# Substitutions in an antibody Fv against a Plasmodium ubiquitin-like domain-containing protein

The target is a ubiquitin-like domain-containing protein from Plasmodium, possibly a single domain of it: MAHFFKGSISLPMEEDKKNKNIENEEQIKILFHLPNGDIETVYENLSIEVGYLKLKLSKSLQKPYDKFNLLYNNNIMIDPLSIIDIIKAKRESIDIYVNFIE

The starting Fv has a heavy chain (HC) and a light chain (LC), each numbered sequentially: VH: QVQLVQSGAEVKKPGSSVKVSCKASGYTFDLLVISWVRQAPGQGLEWMGRIIIISDRTNYAQKFQGRVTITADKSTSTAYMELSSLRSEDTAVYYCARTDVRKPSGYALDYWGQGTTVTVSS VL: QSVLTQPPSASGTPGQRVTISCSGSSSNTDPPYINWYQQLPGTAPKLLIYDNNKRPRGVPDRFSGSKSGTSASLAISGLQSEDEADYYCAAYDVSLGAWVFGGGIKLTVL

Structure prediction before any mutation:
């Protein structure tokens, strides 16, 4: 069952997405811990790349992409990797910390 | 010191396949992303695809989808690119290049192999 | 699909400052990172600028990069004959998981 929480689909990206492992359509609950102490909750595919996750968060927070890092278990999440590459095991939810950079 | 050493030049007939190797020297092969980039004579650089070594996950440019296969052998620290159904337009120099996932910049292709010339002729 | 457009050629004289441009025509993104690669004749490309404006170790500070929206520039001050090369901009399209290279620009030093 496909869920589109953020408005309608409009991008013709199916050809490029065939290069990715589409069996990773499972979603994970992400708790973003913001520097002000707020928690933002989103659901994302396990196959989402850190770079794309940061791009979405950058727009939401109105914070430049290169002015924050995402951390999982105190390690910086590196842009080329996907969530599944980092967490190594399936989980129902994860905590990701947002760290602003000067 | 990180080095990427590629296999030697190849001459192929149309319709055949080529498999180019890229051996990485380094202690952290599992922390690399290996990209393959080609350059036809007198032309620019063209990204073909990449493999994330730690997860064995690949992504290919649309143009090459269905013809390219990128693999890696962690035990030999070697990545491979195989291009099938070769045409004369596939005549090019094929490069491997790396990204080190430990670096905050994330996406730079900071070391490149020497290139492998593949000539496709009848 | 993202496209990066570069002029086909540029020229300068020794000691001059030249600026090489790169324009994006991506359908939906301002890519976060623009990299620049230098390719000397007969050699593999070399990383010259990463993350829009940062230099790897060994690249002289006369090379500088900048980015504004979908446009990027590489500036070379104090132009030298060994700077004669092809220069490529590149962007990683994070939504597609793919690199896009510009068409390259041949810099001639007269």
């Amino acid at each position: 069952m496909a869920h589109f929480f953020k408005g309608s689909i409009s991008l013709p990206m199916e050809e490029d997405k065939k290069n990715k492992n589409i069996e990773n359509e499972e979603q994970i609950k992400i708790l973003f811990h913001l520097p002000n102490g707020d928690i933002e909750t989103v659901y994302e595919n396990l196959s989402i790349e850190v770079g794309y996750l940061k791009l979405k968060l950058s727009k939401s927070l109105q914070k430049p992409y290169d002015k924050f890092n995402l951390l999982y278990n105190n390690n910086i999440m590196i842009d080329p990797l996907s969530i599944i590459d980092i967490i190594k095991a399936k989980r129902e939810s994860i905590d990701i910390y947002v760290n602003f950079i000067e | 010191q990180v080095q990427l050493v590629q296999s030697g030049a190849e001459v192929k007939k149309p319709g055949s396949s080529v498999k180019v190797s890229c051996k990485a020297s380094g202690y952290t092969f599992d922390l690399l992303v290996i990209s393959w980039v080609r350059q036809a004579p007198g032309q620019g650089l063209e990204w073909m695809g990449r493999i994330i070594i730690i997860s064995d996950r690949t992504n290919y440019a649309q143009k090459f989808q269905g013809r390219v296969t990128i693999t890696a052998d962690k035990s030999t620290s070697t990545a491979y690119m195989e291009l099938s159904s070769l045409r004369s337009e596939d005549t090019a120099v094929y490069y491997c290049a790396r990204t080190d996932v430990r670096k905050p910049s994330g996406y730079a292709l900071d070391y490149w192999g020497q290139g492998t010339t593949v000539t496709v002729s009848s | 699909q993202s496209v990066l457009t570069q002029p086909p050629s540029a020229s300068g004289t020794p000691g001059q400052r030249v600026t090489i441009s790169c324009s994006g025509s991506s359908s939906n993104t301002d890519p976060p990172y623009i990299n620049w690669y230098q390719q000397l004749p007969g050699t593999a490309p070399k990383l010259l600028i990463y993350d829009n404006n940062k230099r790897p170790r060994g690249v002289p500070d006369r090379f500088s990069g900048s980015k504004s929206g979908t446009s990027a520039s590489l500036a070379i001050s104090g132009l030298q004959s060994e700077d004669e090369a092809d220069y490529y901009c590149a962007a990683y399209d994070v939504s597609l998981g793919a690199w896009v290279f510009g068409g390259g620009i041949k810099l001639t030093v007269l």

All structures and binding outcomes here are a computer model's predictions about the interface, not measurements.

## Round 1: HC R57A

Computed binding goes down with HC R57A, in CDR-H2. In the starting design, our first reference, HC Arg57 forms a salt bridge with target Asp85 and a hydrogen bond to target Ser82. Alanine's methyl group can supply neither, which probably explains the loss, although the variant cannot be placed reliably on the target.

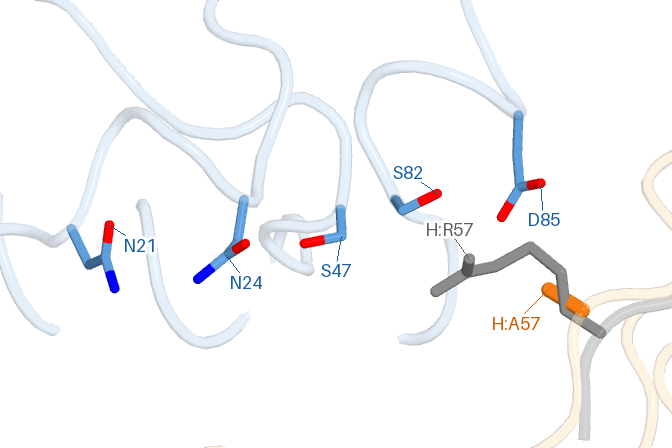
HC R57A is shown near target Ser82 and Asp85, with the old side chain gray, the new one orange and target residues blue. Each close-up shows one of several predicted models, with close polar atoms joined by dashes; a bond that most other predictions lack is treated as absent in the text.

## Round 2: HC R57I

HC R57I is also expected to hurt. Isoleucine offers more bulk than alanine but has no charge or donor group for target Asp85 and Ser82. The binding geometry is again uncertain, yet the two results suggest that hydrocarbon cannot stand in for the guanidinium group. The reference keeps arginine.

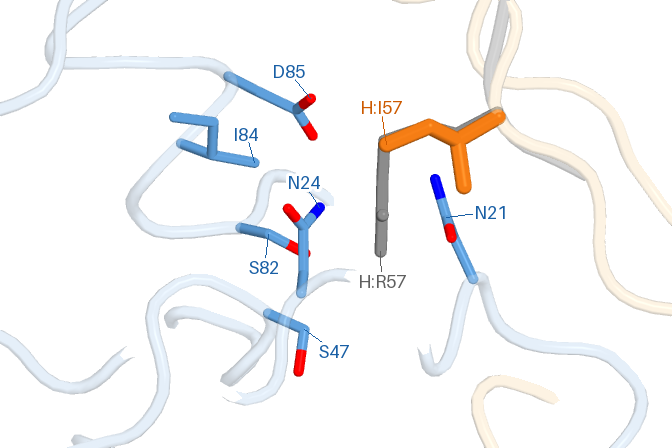
HC R57I is laid onto the reference pose beside target Ser82, Ile84 and Asp85.

## Round 3: HC S55K

Predicted affinity decreases with HC S55K, also in CDR-H2, and the substitution is dropped. HC Ser55 lies against target Asp85 and hydrogen bonds to it. A lysine near an aspartate looks attractive, but its long chain may be unable to reproduce this close contact. No dependable pose is available to check that reading.

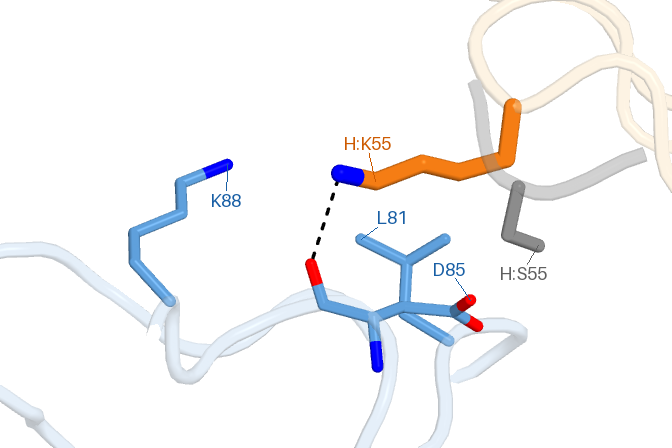
HC S55K appears with target Leu81, Asp85 and Lys88.

## Round 4: LC Y33F

LC Y33F, in CDR-L1, is predicted to be tolerated, with binding about the same. LC Tyr33 rests on target Tyr65 and hydrogen bonds to target Asp79, whereas phenylalanine keeps only the ring contact. The Fv shifts, and HC Tyr107 gains a hydrogen bond to the backbone of target Gly51. Either the hydroxyl contributes little or the new bond offsets its loss. The reference is unchanged.

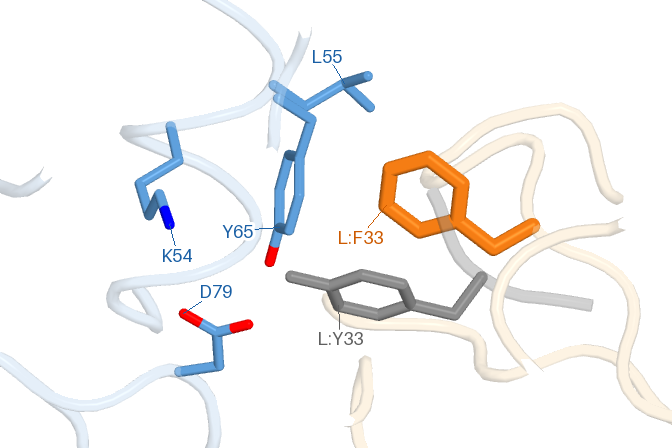
LC Y33F is shown beside target Tyr65 and Asp79.

## Round 5: HC S55R

With HC S55R, computed binding holds roughly level. Arginine replaces serine's hydrogen bond with one to the backbone of target Asp85, and it lies against both that residue and target Met13. The Fv adopts a different pose, so this looks like an alternative arrangement of similar merit. Serine stays in the reference.

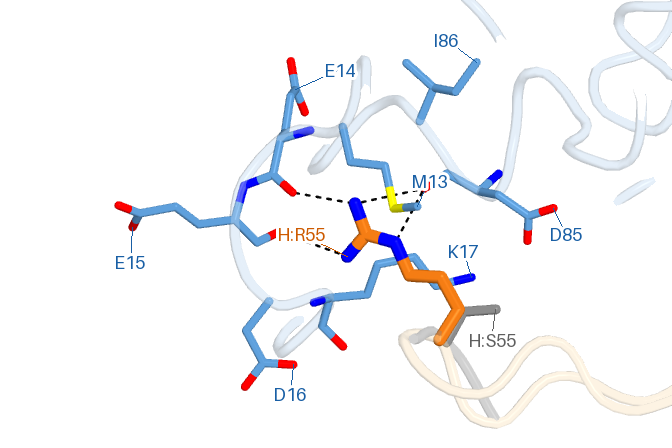
HC S55R is shown near target Met13 and Asp85, with the old binder laid onto the new pose.

## Round 6: LC L96Y

LC L96Y, in CDR-L3, leaves predicted affinity essentially unchanged and is not kept. LC Leu96 has no consistent contact with the target, and in a shifted pose tyrosine only grazes target Lys18. A larger side chain presumably gains little where there is so little surface to bury.

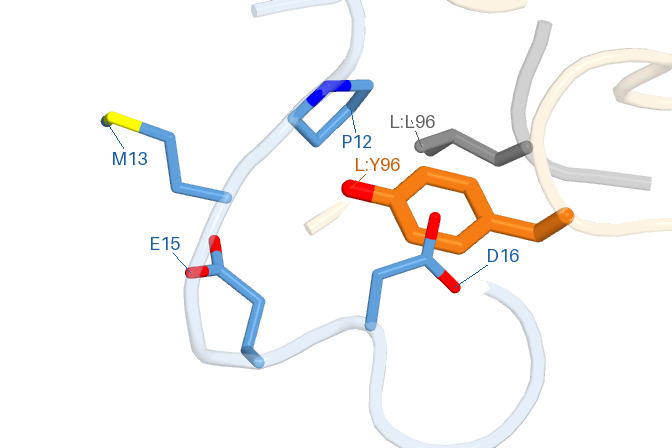
LC L96Y appears with target Pro12, Met13, Glu15 and Asp16.

## Round 7: HC T99G

HC T99G, in CDR-H3, is predicted to be damaging, so threonine stays. HC Thr99 merely brushes target Pro80, and the variant has no trustworthy pose, so contacts do not explain the result. One possibility is that glycine loosens the loop that presents HC Val101 and Tyr107 to the target.

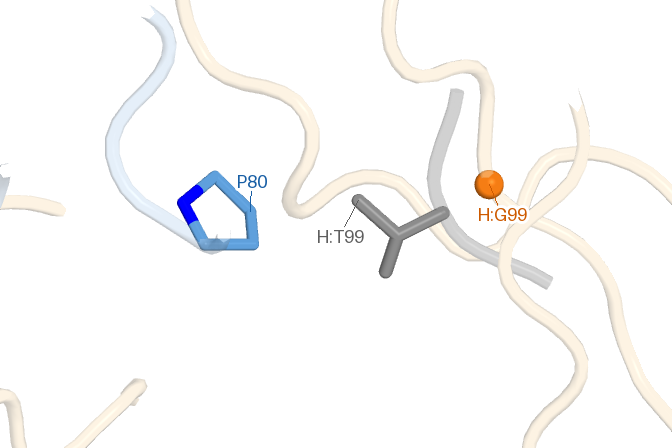
HC T99G is shown next to target Pro80.

## Round 8: LC V94Y

Predicted affinity increases greatly with LC V94Y, in CDR-L3. LC Val94 sits against Gly51, Tyr52 and Leu55 on a target helix. Tyrosine preserves these contacts and adds a hydrogen bond to target Tyr65, while a shift in pose brings LC Pro32 onto target Leu55.

A glycine leaves a shallow space on a helix surface, and a flat ring may cover it better than valine does. Packing, the hydroxyl and the altered pose could all contribute. This variant becomes the reference.

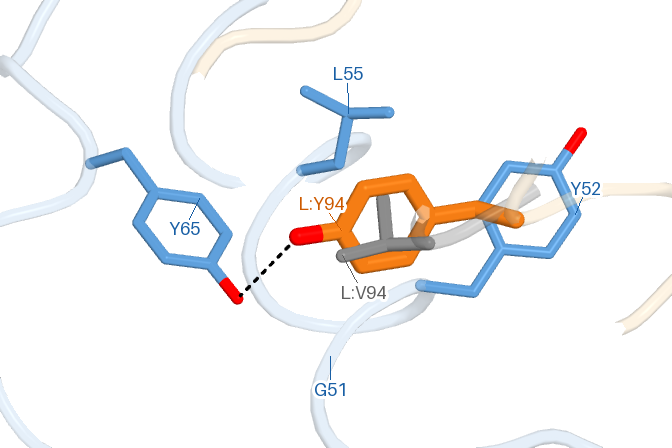
LC V94Y is shown among target Gly51, Tyr52, Leu55 and Tyr65.

## Round 9: HC V101L and LC Y92F

Together, HC V101L in CDR-H3 and LC Y92F in CDR-L3 are expected to help. In the current reference HC Val101 scarcely reaches target Ile78 and Pro80, whereas the longer leucine settles against both nonpolar loop residues. LC Tyr92 contacts and hydrogen bonds to target Glu49, which phenylalanine only skims.

Elsewhere, HC Ile54 gains packing with target Met13 and HC Ser55 with target Asp85, while LC Tyr94 loses its hydrogen bond to target Tyr65. Better hydrophobic contact plausibly outweighs the lost bonds, but neither substitution can be credited alone. Both enter the reference.

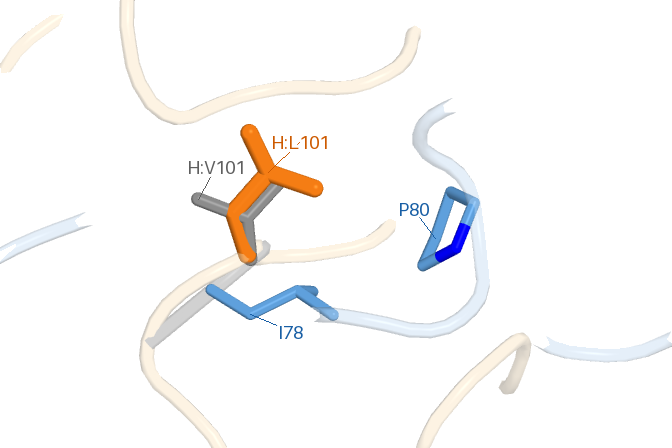
HC V101L is shown with target Ile78 and Pro80, with the old binder laid onto the new pose.

## Round 10: LC G97S

Computed binding goes up with LC G97S, in CDR-L3. Glycine and serine both make only marginal contact with target Glu49, so the effect seems indirect, perhaps through a less flexible loop.

As the pose adjusts, HC Arg57 meets target Ile84, HC Tyr107 meets target Ile78, and LC Phe92 closes onto target Glu49. In exchange, HC Tyr107 loses its hydrogen bond to the backbone of target Asp79, and LC Tyr94 and Ser95 lose packing with target Tyr65 and Tyr52, respectively. The variant becomes the reference, and in its model LC Tyr94 again hydrogen bonds to target Tyr65.

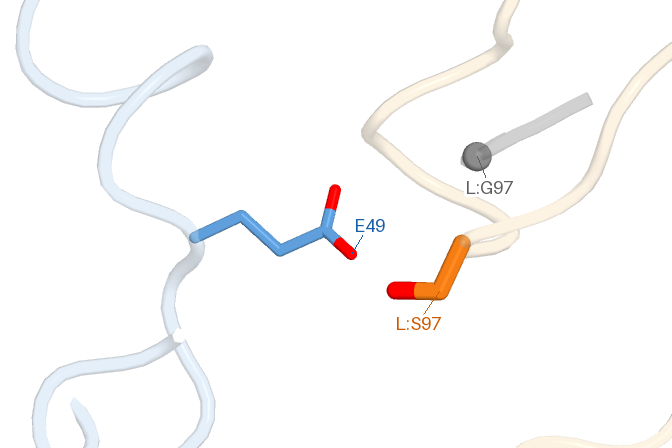
LC G97S appears beside target Glu49.

## Round 11: HC R57L

HC R57L is predicted to be severely damaging and is discarded. HC Arg57 now lies along target Ile84 and Asp85, besides making its salt bridge and its hydrogen bond to target Ser82. Leucine could in principle supply packing, but neither polar interaction. Its pose is unreliable, though the outcome agrees with those for alanine and isoleucine.

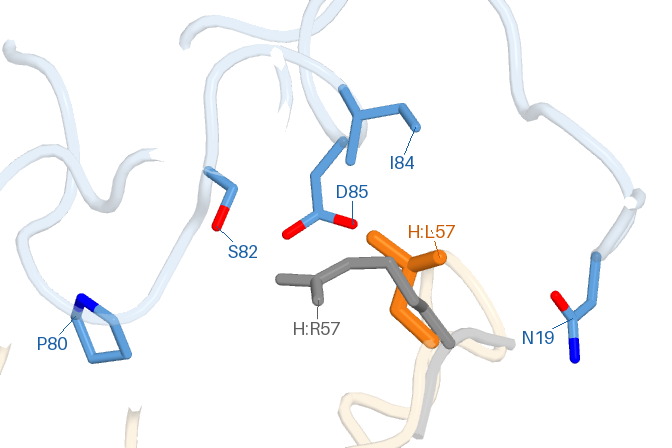
HC R57L is laid onto the reference pose near target Ser82, Ile84 and Asp85.

## Round 12: HC R102F and LC F92N

Predicted affinity decreases sharply when HC R102F, in CDR-H3, is combined with LC F92N. HC Arg102 leans on target Phe5, while phenylalanine contacts target Ile78 instead. At LC position 92, asparagine trades the ring's packing against target Glu49 for a hydrogen bond.

In the shifted pose, HC Tyr107 and LC Ser97 also bond to target Glu49, but HC Leu31, Ile54 and Tyr107 part from target Leu11, Met13 and Ile78, respectively. Hydrogen bonds to a carboxylate compete with water and may not repay the lost hydrophobic burial. The two substitutions' effects cannot be separated, and neither is kept.

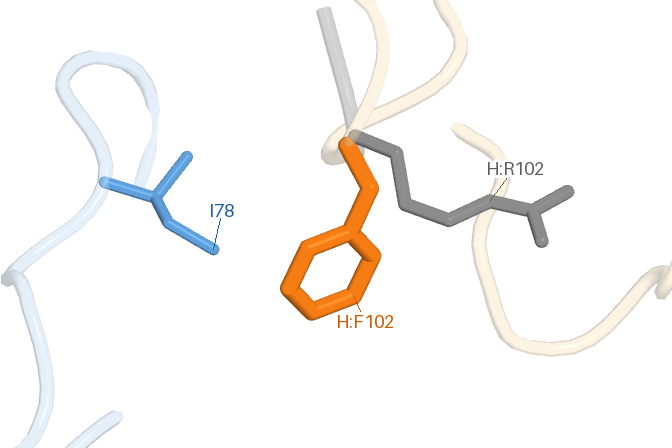
HC R102F is shown with target Ile78, with the old binder laid onto the new pose.

## Round 13: LC R57N

LC R57N, in CDR-L2, is expected to hurt. Neither side chain makes a persistent contact with the target, so there is no direct explanation. Elsewhere, HC Tyr107 leaves target Ile78, and LC Tyr94 loses its bond to target Tyr65. New hydrogen bonds from HC Tyr107 to target Glu49 and the Asp79 backbone, and from LC Ser97 to target Glu49, apparently do not compensate. The reference stands.

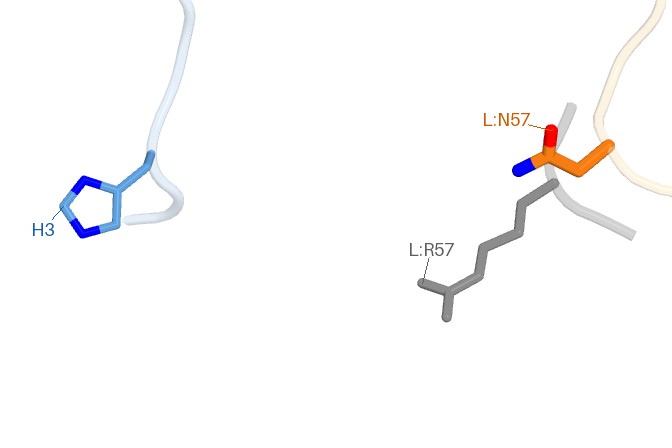
LC R57N appears with target His3.

## Round 14: HC S55W

Computed binding goes down steeply with HC S55W. Tryptophan lies against target Asp85 and Lys88, but serine's hydrogen bond to the aspartate is gone and the Fv takes a different pose. The rigid indole seems poorly suited to this close polar contact, and serine is retained.

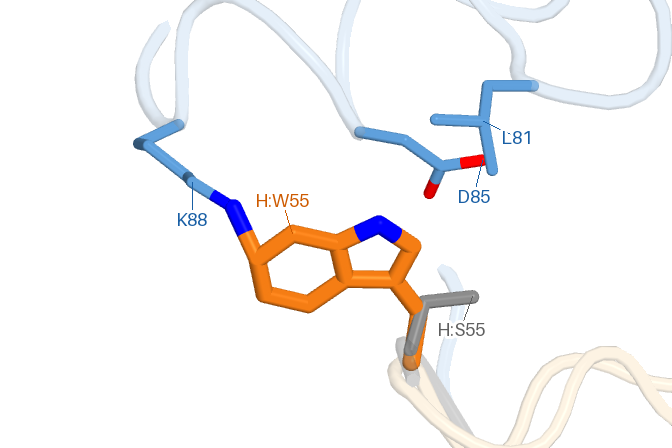
HC S55W is shown near target Leu81, Asp85 and Lys88, with the old binder laid onto the new pose.

## Round 15: LC Y33W

LC Y33W is expected to hurt badly and is set aside. Both rings rest on target Tyr65, but with tryptophan the pose moves. HC Tyr107 exchanges its packing against target Ile78 for hydrogen bonds to target Glu49 and the Asp79 backbone, and LC Tyr94 no longer bonds to target Tyr65. Since phenylalanine is tolerated in the starting design, the larger ring is the likely difficulty.

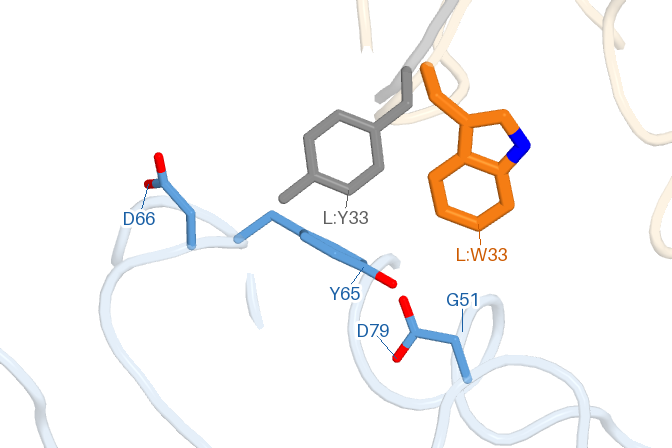
LC Y33W is shown among target Gly51, Tyr65, Asp66 and Asp79.

## Round 16: HC R57S

A large decrease in predicted affinity follows HC R57S. Serine holds none of arginine's contacts with target Ser82, Ile84 and Asp85. The pose shifts, and HC Ser55, HC Tyr107 and LC Phe92 lose packing with target Asp85, Ile78 and Glu49, respectively, although LC Tyr33 and Tyr94 gain it with target Asp66 and Tyr65. Polarity alone thus appears insufficient, and the position probably needs reach and positive charge. Arginine remains.

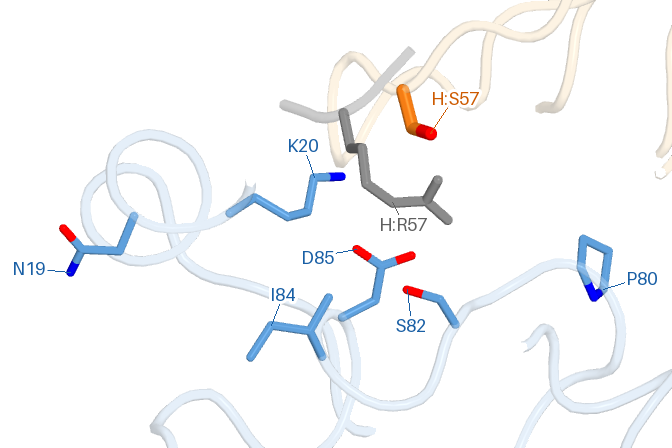
HC R57S appears near target Ser82, Ile84 and Asp85.

## Round 17: HC S55H

HC S55H is predicted to be highly damaging. Histidine still touches target Asp85 but, despite its polar ring, does not reproduce serine's hydrogen bond. The Fv also shifts, separating HC Leu31 and Ile54 from target Leu11 and Met13. A poor local fit may therefore disturb the neighboring hydrophobic patch. The reference is unchanged.

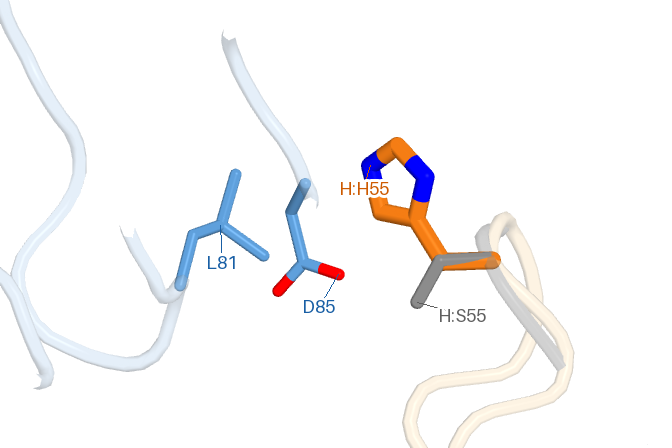
HC S55H is shown beside target Leu81 and Asp85, with the old binder laid onto the new pose.

## Round 18: HC S55I and HC R102Q

With HC S55I and HC R102Q together, computed binding goes far down. Isoleucine contacts target Pro12, Leu81 and Asp85 but cannot form serine's hydrogen bond. Glutamine gives up arginine's contact with target Phe5 and only brushes target Phe4.

In the shifted pose, HC Ile54, Arg57 and Tyr107 lose packing with target Met13, Ile84 and Ile78, respectively, and HC Lys74 approaches the like-charged target Lys17. HC Tyr107 gains hydrogen bonds to target Glu49 and the Asp79 backbone. Either substitution or both could be responsible for the decline, and neither is carried forward.

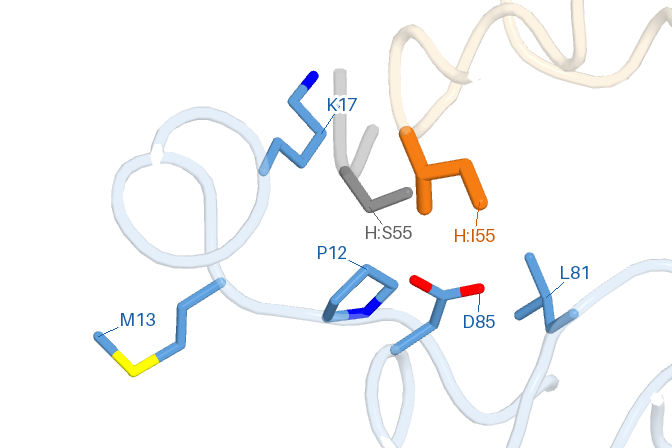
HC S55I is shown with target Pro12, Met13, Lys17, Leu81 and Asp85.

## The final design and what the target favors

The best design is the reference from round 10, which carries HC V101L with LC Y92F, V94Y and G97S. Its predicted binding is far stronger than that of the start, and its interface is modelled with confidence.

Final sequence: VH: QVQLVQSGAEVKKPGSSVKVSCKASGYTFDLLVISWVRQAPGQGLEWMGRIIIISDRTNYAQKFQGRVTITADKSTSTAYMELSSLRSEDTAVYYCARTDLRKPSGYALDYWGQGTTVTVSS VL: QSVLTQPPSASGTPGQRVTISCSGSSSNTDPPYINWYQQLPGTAPKLLIYDNNKRPRGVPDRFSGSKSGTSASLAISGLQSEDEADYYCAAFDYSLSAWVFGGGIKLTVL

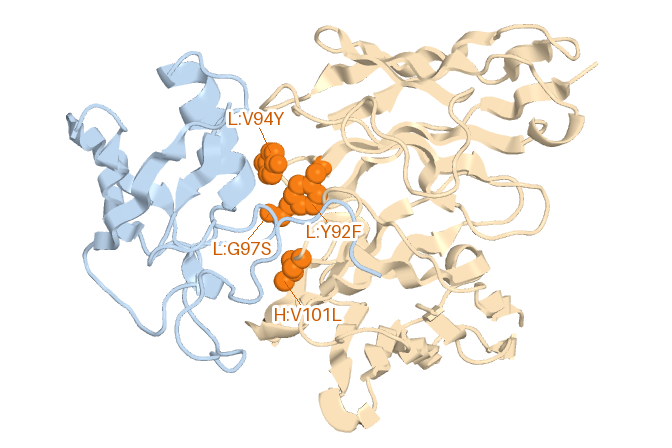
The final complex is shown with the target pale blue, the binder pale orange and the side chains that differ from the start as orange spheres.

Around target Asp85, the predictions favor arginine at HC position 57 and a small hydrogen bond donor, serine, at HC position 55. Every replacement tried for that arginine lowers computed binding. The only tolerated replacement for the serine is arginine, which still hydrogen bonds to target Asp85 through its backbone, in another pose.

On the target helix bearing Gly51, Tyr52 and Leu55, they favor tyrosine at LC position 94, the largest predicted gain. Target Tyr65 suits a single aromatic ring at LC position 33. HC Leu101 and Tyr107 supply nonpolar surface for target Ile78 and Pro80, HC Leu31 and Ile54 cover the patch at target Leu11 and Met13, and HC Arg102 meets target Phe5. Target Glu49 takes a salt bridge from HC Arg50 and packing from LC Phe92, with serine favored over glycine at nearby LC position 97.

The predictions argue against lysine or bulky rings at HC position 55, tryptophan at LC position 33, glycine at HC position 99 and asparagine at LC position 57. They also disfavor variants that gain hydrogen bonds to target Glu49 while surrendering hydrophobic packing, especially that of HC Tyr107 against target Ile78.